An aspartate stands on a helix of the circadian clock protein KaiB from Persicimonas caeni, its negative charge flanked by a leucine and an isoleucine. That mixture of charge and grease was the surface our nanobody had to fit. Nothing here was tested at the bench: every structure and every effect on binding is a model's prediction.

The target was this sequence: MSVNVNSASDVSTSSKNLHVAGDTPAGTRPMNKPSDQTLQLRLYVAPNSRASTLARRNLETALDILQPHEADVEVVDVTEHPRRAARDGALVTPLLVRVQPEPRRKVGGTLEDQKSLLAVLSGLS

The starting nanobody was this one: QVQLVESGGGLVQAGGSLRLSCAASGRISSNSAVGWFRQAPGKERDIVAAIALRDGTTYYADSVKGRFTISRDNAKNTVYLQMNSLKPEDTAVYYCNARDRSLEYGIVIDSWGQGTQVTVSS

We number each chain sequentially, without an antibody scheme. The aspartate is the target's Asp64, and at the start it paired with Arg101 in the binder's CDR3. Nearby, the binder's Leu103 lay against the helix and a neighbouring strand, CDR2 covered the target's Ile65, and the binder's Asn97 and Arg99 met the target's Gln67. Each step mutated the current lead, the best design up to that point, and was compared with it.

We began with Asn97Ile/Arg101Leu/Leu103Asn, and the binder was predicted to hold the target far less firmly. No reliable pose emerged. Asn97 had hydrogen-bonded to the target's Gln67, Arg101 had made a salt bridge and a backbone hydrogen bond with Asp64, and Leu103 had rested among the target's Arg56, Leu59, Glu60, Leu63, Val73 and Val75. The mutations put hydrocarbon opposite polar partners and an amide into a largely greasy patch. Any of those mismatches could have been responsible.

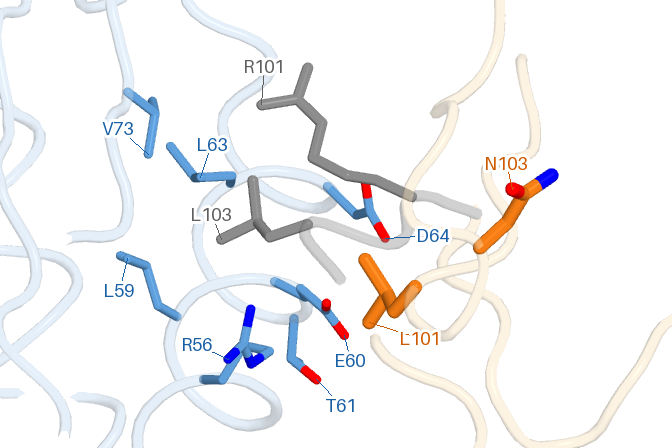
Leu103Asn and Arg101Leu are overlaid on the lead's pose near the target's Leu59, Glu60, Leu63 and Asp64, with old side chains in gray, new ones in orange and target residues in blue. Dashes in these pictures mark polar contacts in a single prediction; the text follows the consensus of the predictions, so the two can differ.

Relative to the current lead, Asn31Trp/Arg101Lys greatly weakened the predicted association. Asn31, in CDR1, had only grazed the target's Asp64, and the variant could not be placed with confidence. Tryptophan may have been too bulky there. Lysine kept the charge at 101, but it lacks the flat, forked group with which arginine grips a carboxylate. This step could not separate the two explanations.

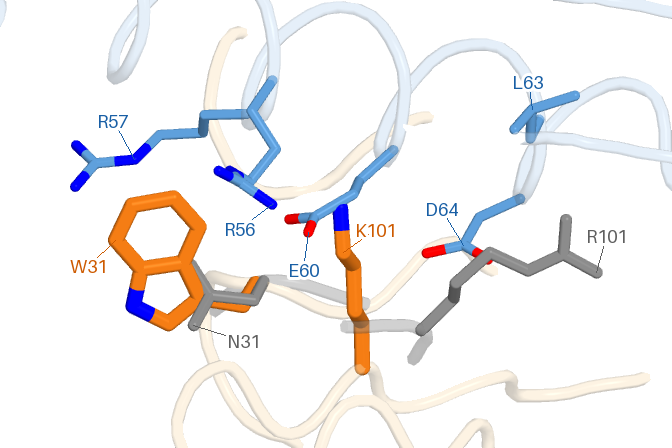
Arg101Lys and Asn31Trp are overlaid on the lead's pose, with the target's Glu60, Leu63 and Asp64.

Next came Arg101Gly/Ser102Gly, and modelled binding diminished. The binder adopted a different pose, in which neither glycine kept a lasting contact. Arg101's bonds to the target's Asp64 and its packing against Leu63 were gone, as was Ser102's faint touch on Glu60. Consecutive glycines may also have made CDR3 floppier.

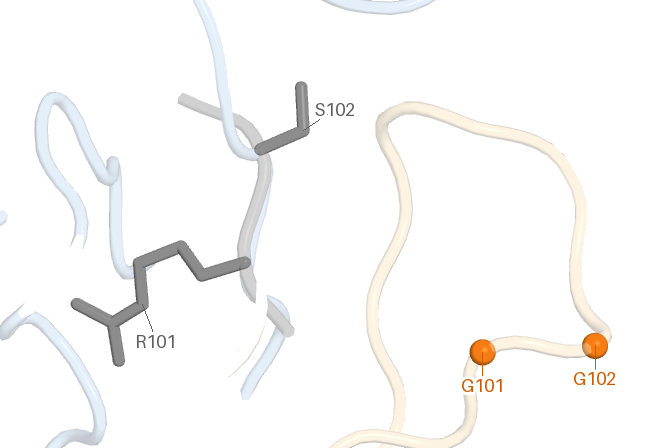
Arg101Gly and Ser102Gly are shown with the old binder laid onto the new pose, and no target residue is near enough to be drawn.

With Asp100Lys, the binder was predicted to hold the target more firmly. Asp100, in CDR3, had sat close to the target's Asp64, one negative charge beside another. The pose shifted, and the lysine only brushed Asp64, so the likely benefit was relief of repulsion rather than a new salt bridge. This single mutation was carried forward into the current lead.

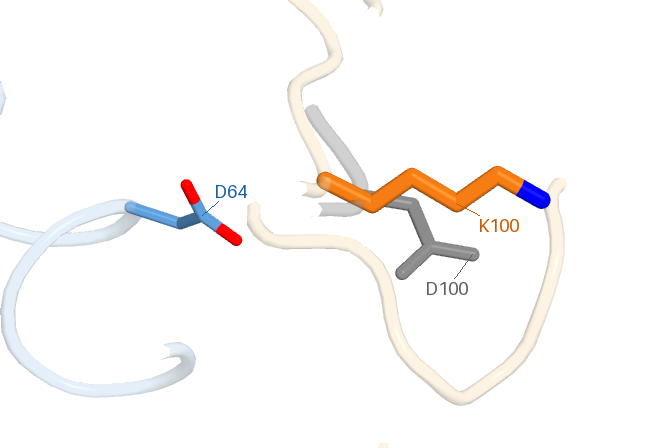
Asp100Lys is shown beside the target's Asp64.

Against that new lead, Ala33Tyr sharply weakened the computed association. The CDR1 alanine had nestled against the target's Asp64 and Ile65, and with tyrosine there the model found no convincing arrangement. As this was the only mutation, the loss belonged to position 33. Most likely the helix came so close that a methyl group fitted and an aromatic ring did not.

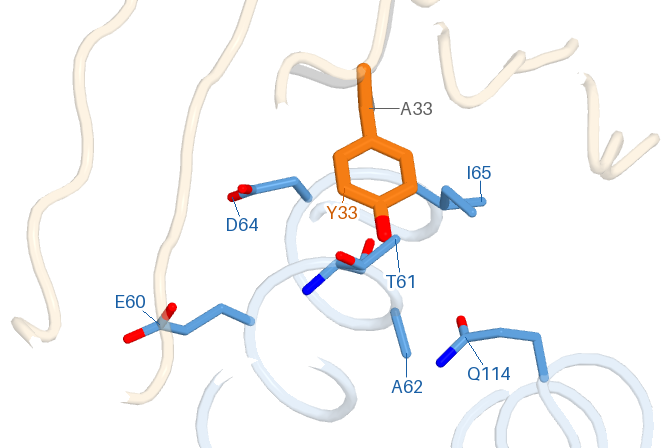
Ala33Tyr is overlaid on the lead's pose, among the target's Thr61, Asp64 and Ile65.

For the CDR2 mutant Ala50Val/Arg54Tyr, predicted binding fell a long way. Locally, things looked reasonable. Valine touched the target's Ile65 as alanine had. Arg54 had hydrogen-bonded to the target's Thr61 while sitting near the like charge of Arg57, whereas tyrosine lay against Arg57 and hydrogen-bonded to it. But the pose shifted, the binder's Ala33 came off Ile65, and Arg101 lost its backbone hydrogen bond to Asp64. New contacts at the edge seem to have been a poor trade for those at the centre.

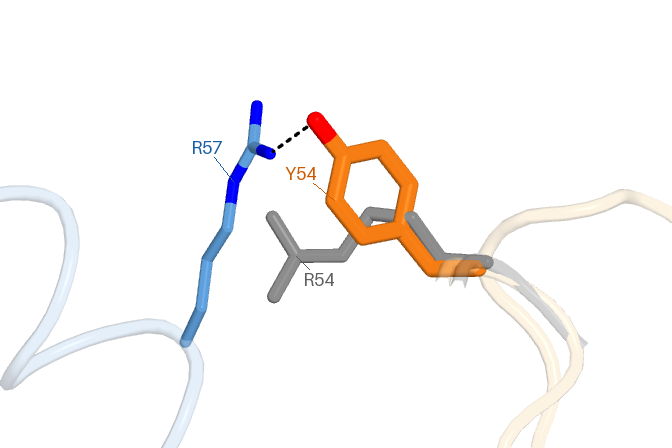
Arg54Tyr is shown by the target's Arg57, with the old binder laid onto the new pose.

With Arg99Tyr/Leu103Val, the binder was expected to hold the target much less firmly. Its placement became uncertain. Arg99 had lain along the target's Asp64 and Gln67 and hydrogen-bonded to the latter, a job a stiff, neutral ring might do badly. Valine is hydrophobic like leucine, but shorter, and may not have reached across to the target's Val73 and Val75. Either mutation could have done the damage.

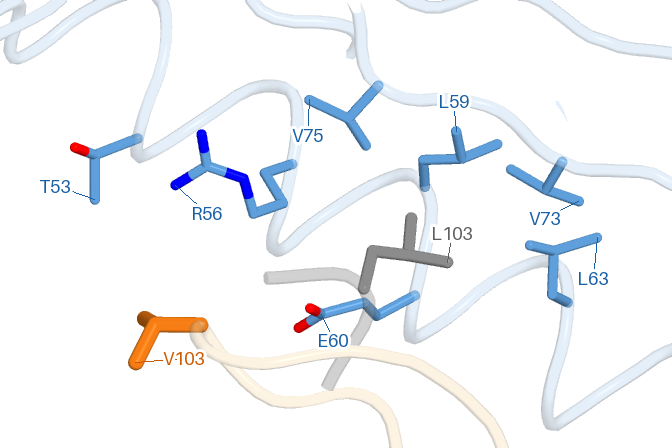
Leu103Val is overlaid on the lead's pose, facing the target's Leu59, Leu63, Val73 and Val75.

Compared with the current lead, Arg54Tyr/Ser102Gly weakened the modelled association. This time the tyrosine scarcely met the target's Arg57, and it did not replace Arg54's hydrogen bond to Thr61. Glycine skimmed Glu60 much as serine had. In the shifted pose, the binder's Glu104 gained contact with Val75, while Arg101 stopped leaning on Glu60. Both variants carrying Tyr54 had now lost ground, which hinted that arginine suited the position, although neither tested it alone.

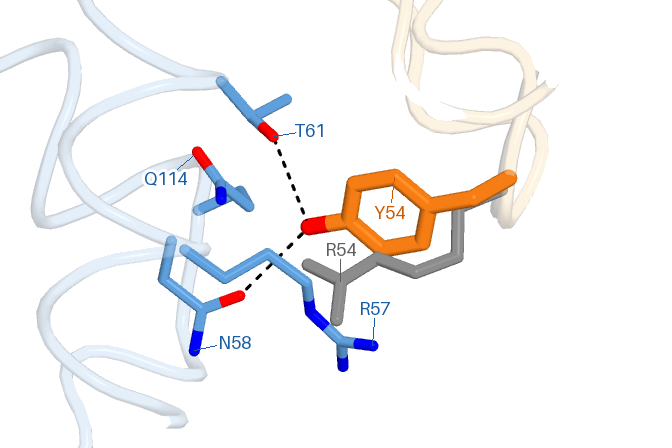
Arg54Tyr is shown with the target's Arg57, Asn58 and Thr61.

Then came Ala33Phe/Arg99Tyr/Arg101Phe, and computed binding was greatly diminished. No dependable complex was found. Rings replaced the small alanine against the target's Ile65, the arginine bonded to Gln67 and the arginine paired with Asp64. Given what tyrosine had done at 33, phenylalanine there might have been enough, but a phenylalanine at 101 could not make the salt bridge either.

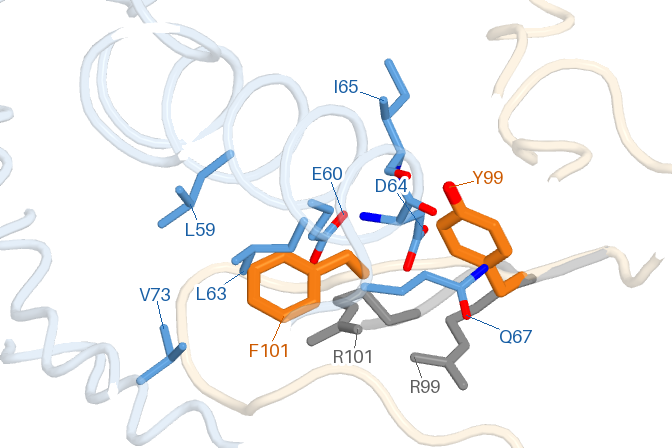
Arg101Phe and Arg99Tyr are overlaid on the lead's pose, with the target's Leu63, Asp64 and Gln67.

With Asn97Asp/Arg99Ala, the binder's predicted hold on the target was far weaker. Both original CDR3 residues had hydrogen-bonded to the target's Gln67, and without them the model settled on no clear pose. Alanine has no side-chain group for such a bond, and aspartate can accept one but cannot donate as asparagine can. Together they also made the binder more negative, probably unhelpful near Asp64.

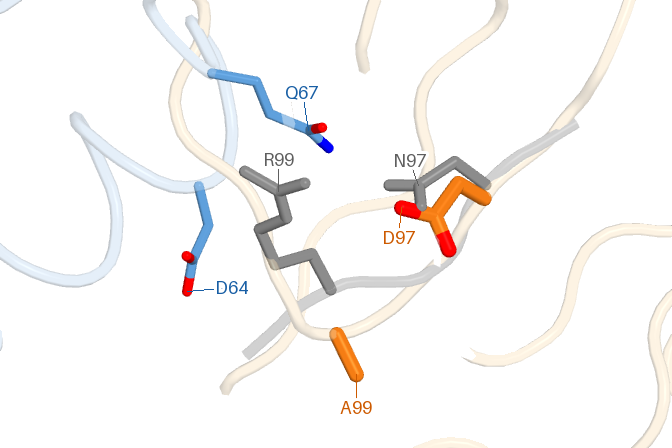
Arg99Ala and Asn97Asp are overlaid on the lead's pose, beside the target's Asp64 and Gln67.

Relative to the current lead, Asp55Asn/Arg99Lys/Lys100Arg strengthened the predicted association. The pose moved, yet these residues kept their contacts. Lys99 lay along the target's Asp64 and Gln67 and preserved the hydrogen bond, Arg100 stayed at the fringe of Asp64, and Asn55, in CDR2, still only grazed Gln114. The contacts therefore did not explain the gain, though shedding a negative charge may have helped. All three mutations were kept.

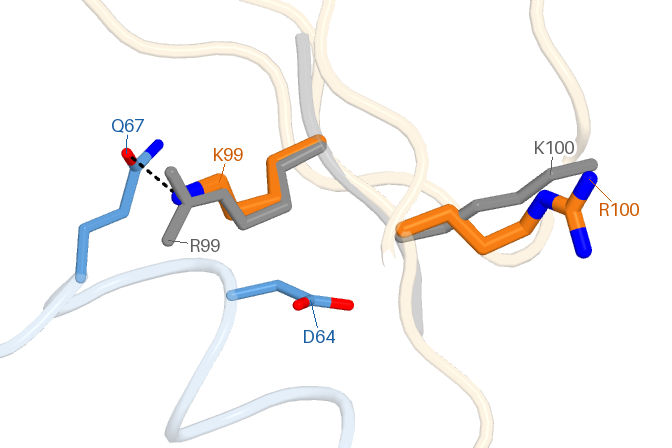
Arg99Lys and Lys100Arg are shown with the target's Asp64 and Gln67.

For Arg54Asp/Lys99Phe/Ser102Tyr, modelled binding dropped steeply. The variant had no trustworthy pose. In the lead, Arg54 had hydrogen-bonded to the target's Asn58 and Thr61, which a short aspartate might not reach. Phenylalanine could not reproduce Lys99's hydrogen bond to Gln67, and tyrosine added bulk where Ser102 had hardly touched Glu60. We could not apportion the loss among them.

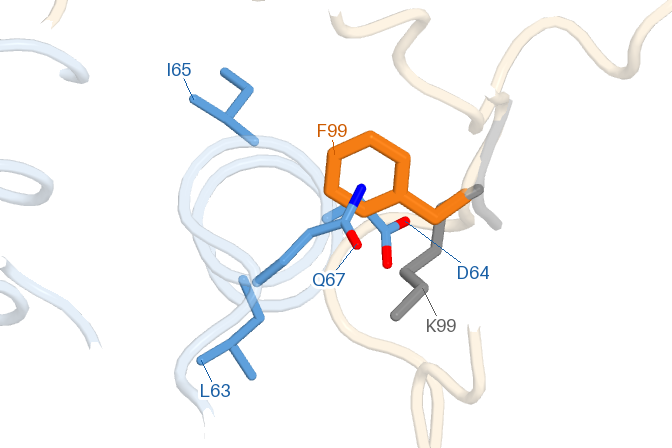
Lys99Phe is overlaid on the lead's pose, near the target's Asp64, Ile65 and Gln67.

With Lys99Arg/Leu103Tyr, the binder was predicted to grip the target far less firmly. Arginine made the same contacts as lysine and had served in earlier leads, so suspicion fell mainly on position 103. In a shifted pose, tyrosine kept the backbone hydrogen bond to the target's Glu60, stayed against Val73 and Val75 and touched Leu63, but it lost Arg56 and Leu59. A long, flat ring apparently fitted this patch less well than a branched leucine.

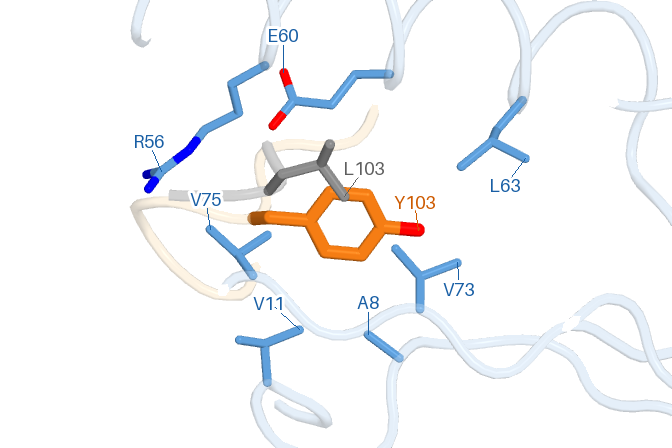
Leu103Tyr is shown with the target's Arg56, Glu60, Leu63, Val73 and Val75, the old binder being laid onto the new pose.

Compared with the current lead, Ser102Asn/Glu104Leu strengthened the computed association. Glu104, in CDR3, had made only glancing contact with the target's Arg56 and Glu60. Leucine settled against Arg56, whose long side chain offers a hydrocarbon surface, and it removed a negative charge near Glu60. Asn102 touched both only lightly, and as the pose adjusted, the binder's Leu103 regained contact with Leu63. Leu104 was the more visible contributor, but it was never tested alone, and both mutations went forward.

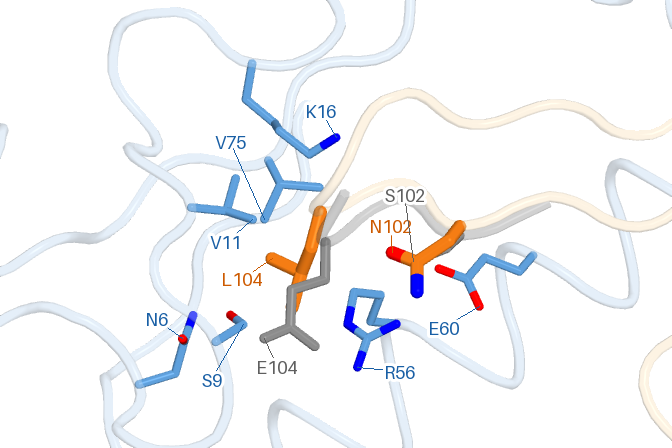
Glu104Leu and Ser102Asn are shown near the target's Arg56, Glu60 and Val75, with the old binder laid onto the new pose.

For Ala33Ser/Leu103Ala/Tyr105Leu, predicted binding was much diminished. The model could not dock it convincingly. Alanine at 103 gave up most of the side chain that had covered the target's hydrophobic patch, and serine at 33 brought a hydroxyl up to Ile65. Tyr105 had made no persistent target contact, though it might have supported the CDR3 loop. Shortening Leu103 was a plausible cause, but not an isolated one.

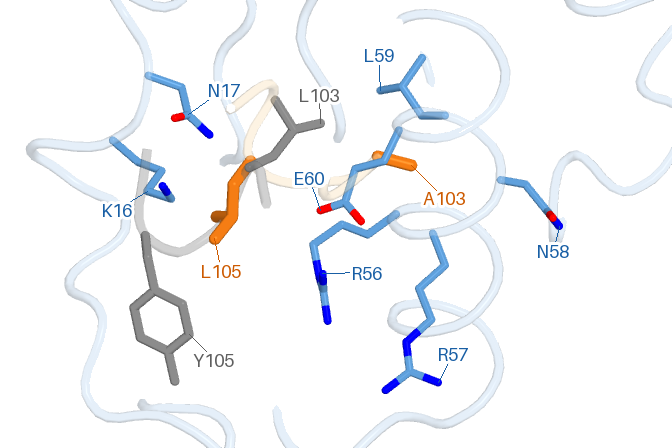
Leu103Ala and Tyr105Leu are overlaid on the lead's pose, with the target's Arg56, Leu59 and Glu60.

The best design overall therefore carried Asp55Asn/Arg99Lys/Asp100Arg/Ser102Asn/Glu104Leu. It was predicted to bind far better than the starting nanobody, with a confidently modelled interface.

Its sequence was: QVQLVESGGGLVQAGGSLRLSCAASGRISSNSAVGWFRQAPGKERDIVAAIALRNGTTYYADSVKGRFTISRDNAKNTVYLQMNSLKPEDTAVYYCNAKRRNLLYGIVIDSWGQGTQVTVSS

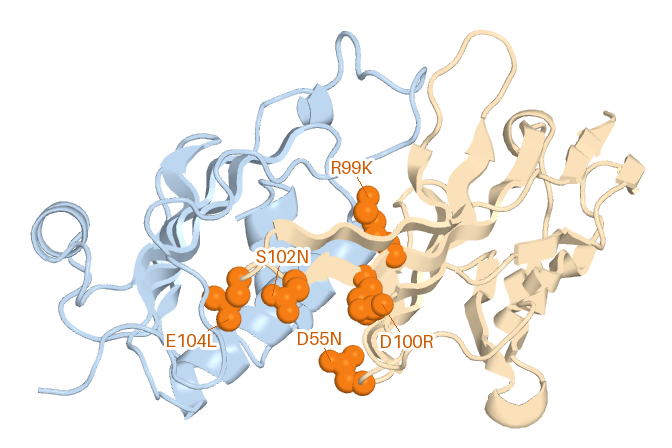
The final complex is shown with the target in pale blue, the binder in pale orange and the side chains that differ from the start as orange spheres.

So what did this target want? The predictions favored Arg101 paired with the target's Asp64, and Leu103 on the patch formed by Leu59, Leu63, Val73 and Val75. Every variant that replaced either fared worse, though always in company with other mutations. They favored a small Ala33 against the target's Ile65, with the binder's Ala50, Ala52, Thr57 and Tyr59 around it, and hydrogen-bonding Asn97 and a long, basic residue at 99 facing Gln67. At the edges, they favored Arg54 reaching the target's Asn58 and Thr61, a positive residue at 100, and Leu104 against Arg56, alongside Asn102. The framework added Phe37 against the target's Gln67 and a salt bridge from Asp46 to Lys33, neither of which was varied.

The things to avoid, by these predictions, were aromatic rings at the binder's positions 33, 99 and 103, loss of the polar partners for Asp64 and Gln67, and negative charge near the acidic face of the helix. Each predicted gain kept the central contacts, and taken together the gains replaced acidic residues around their rim.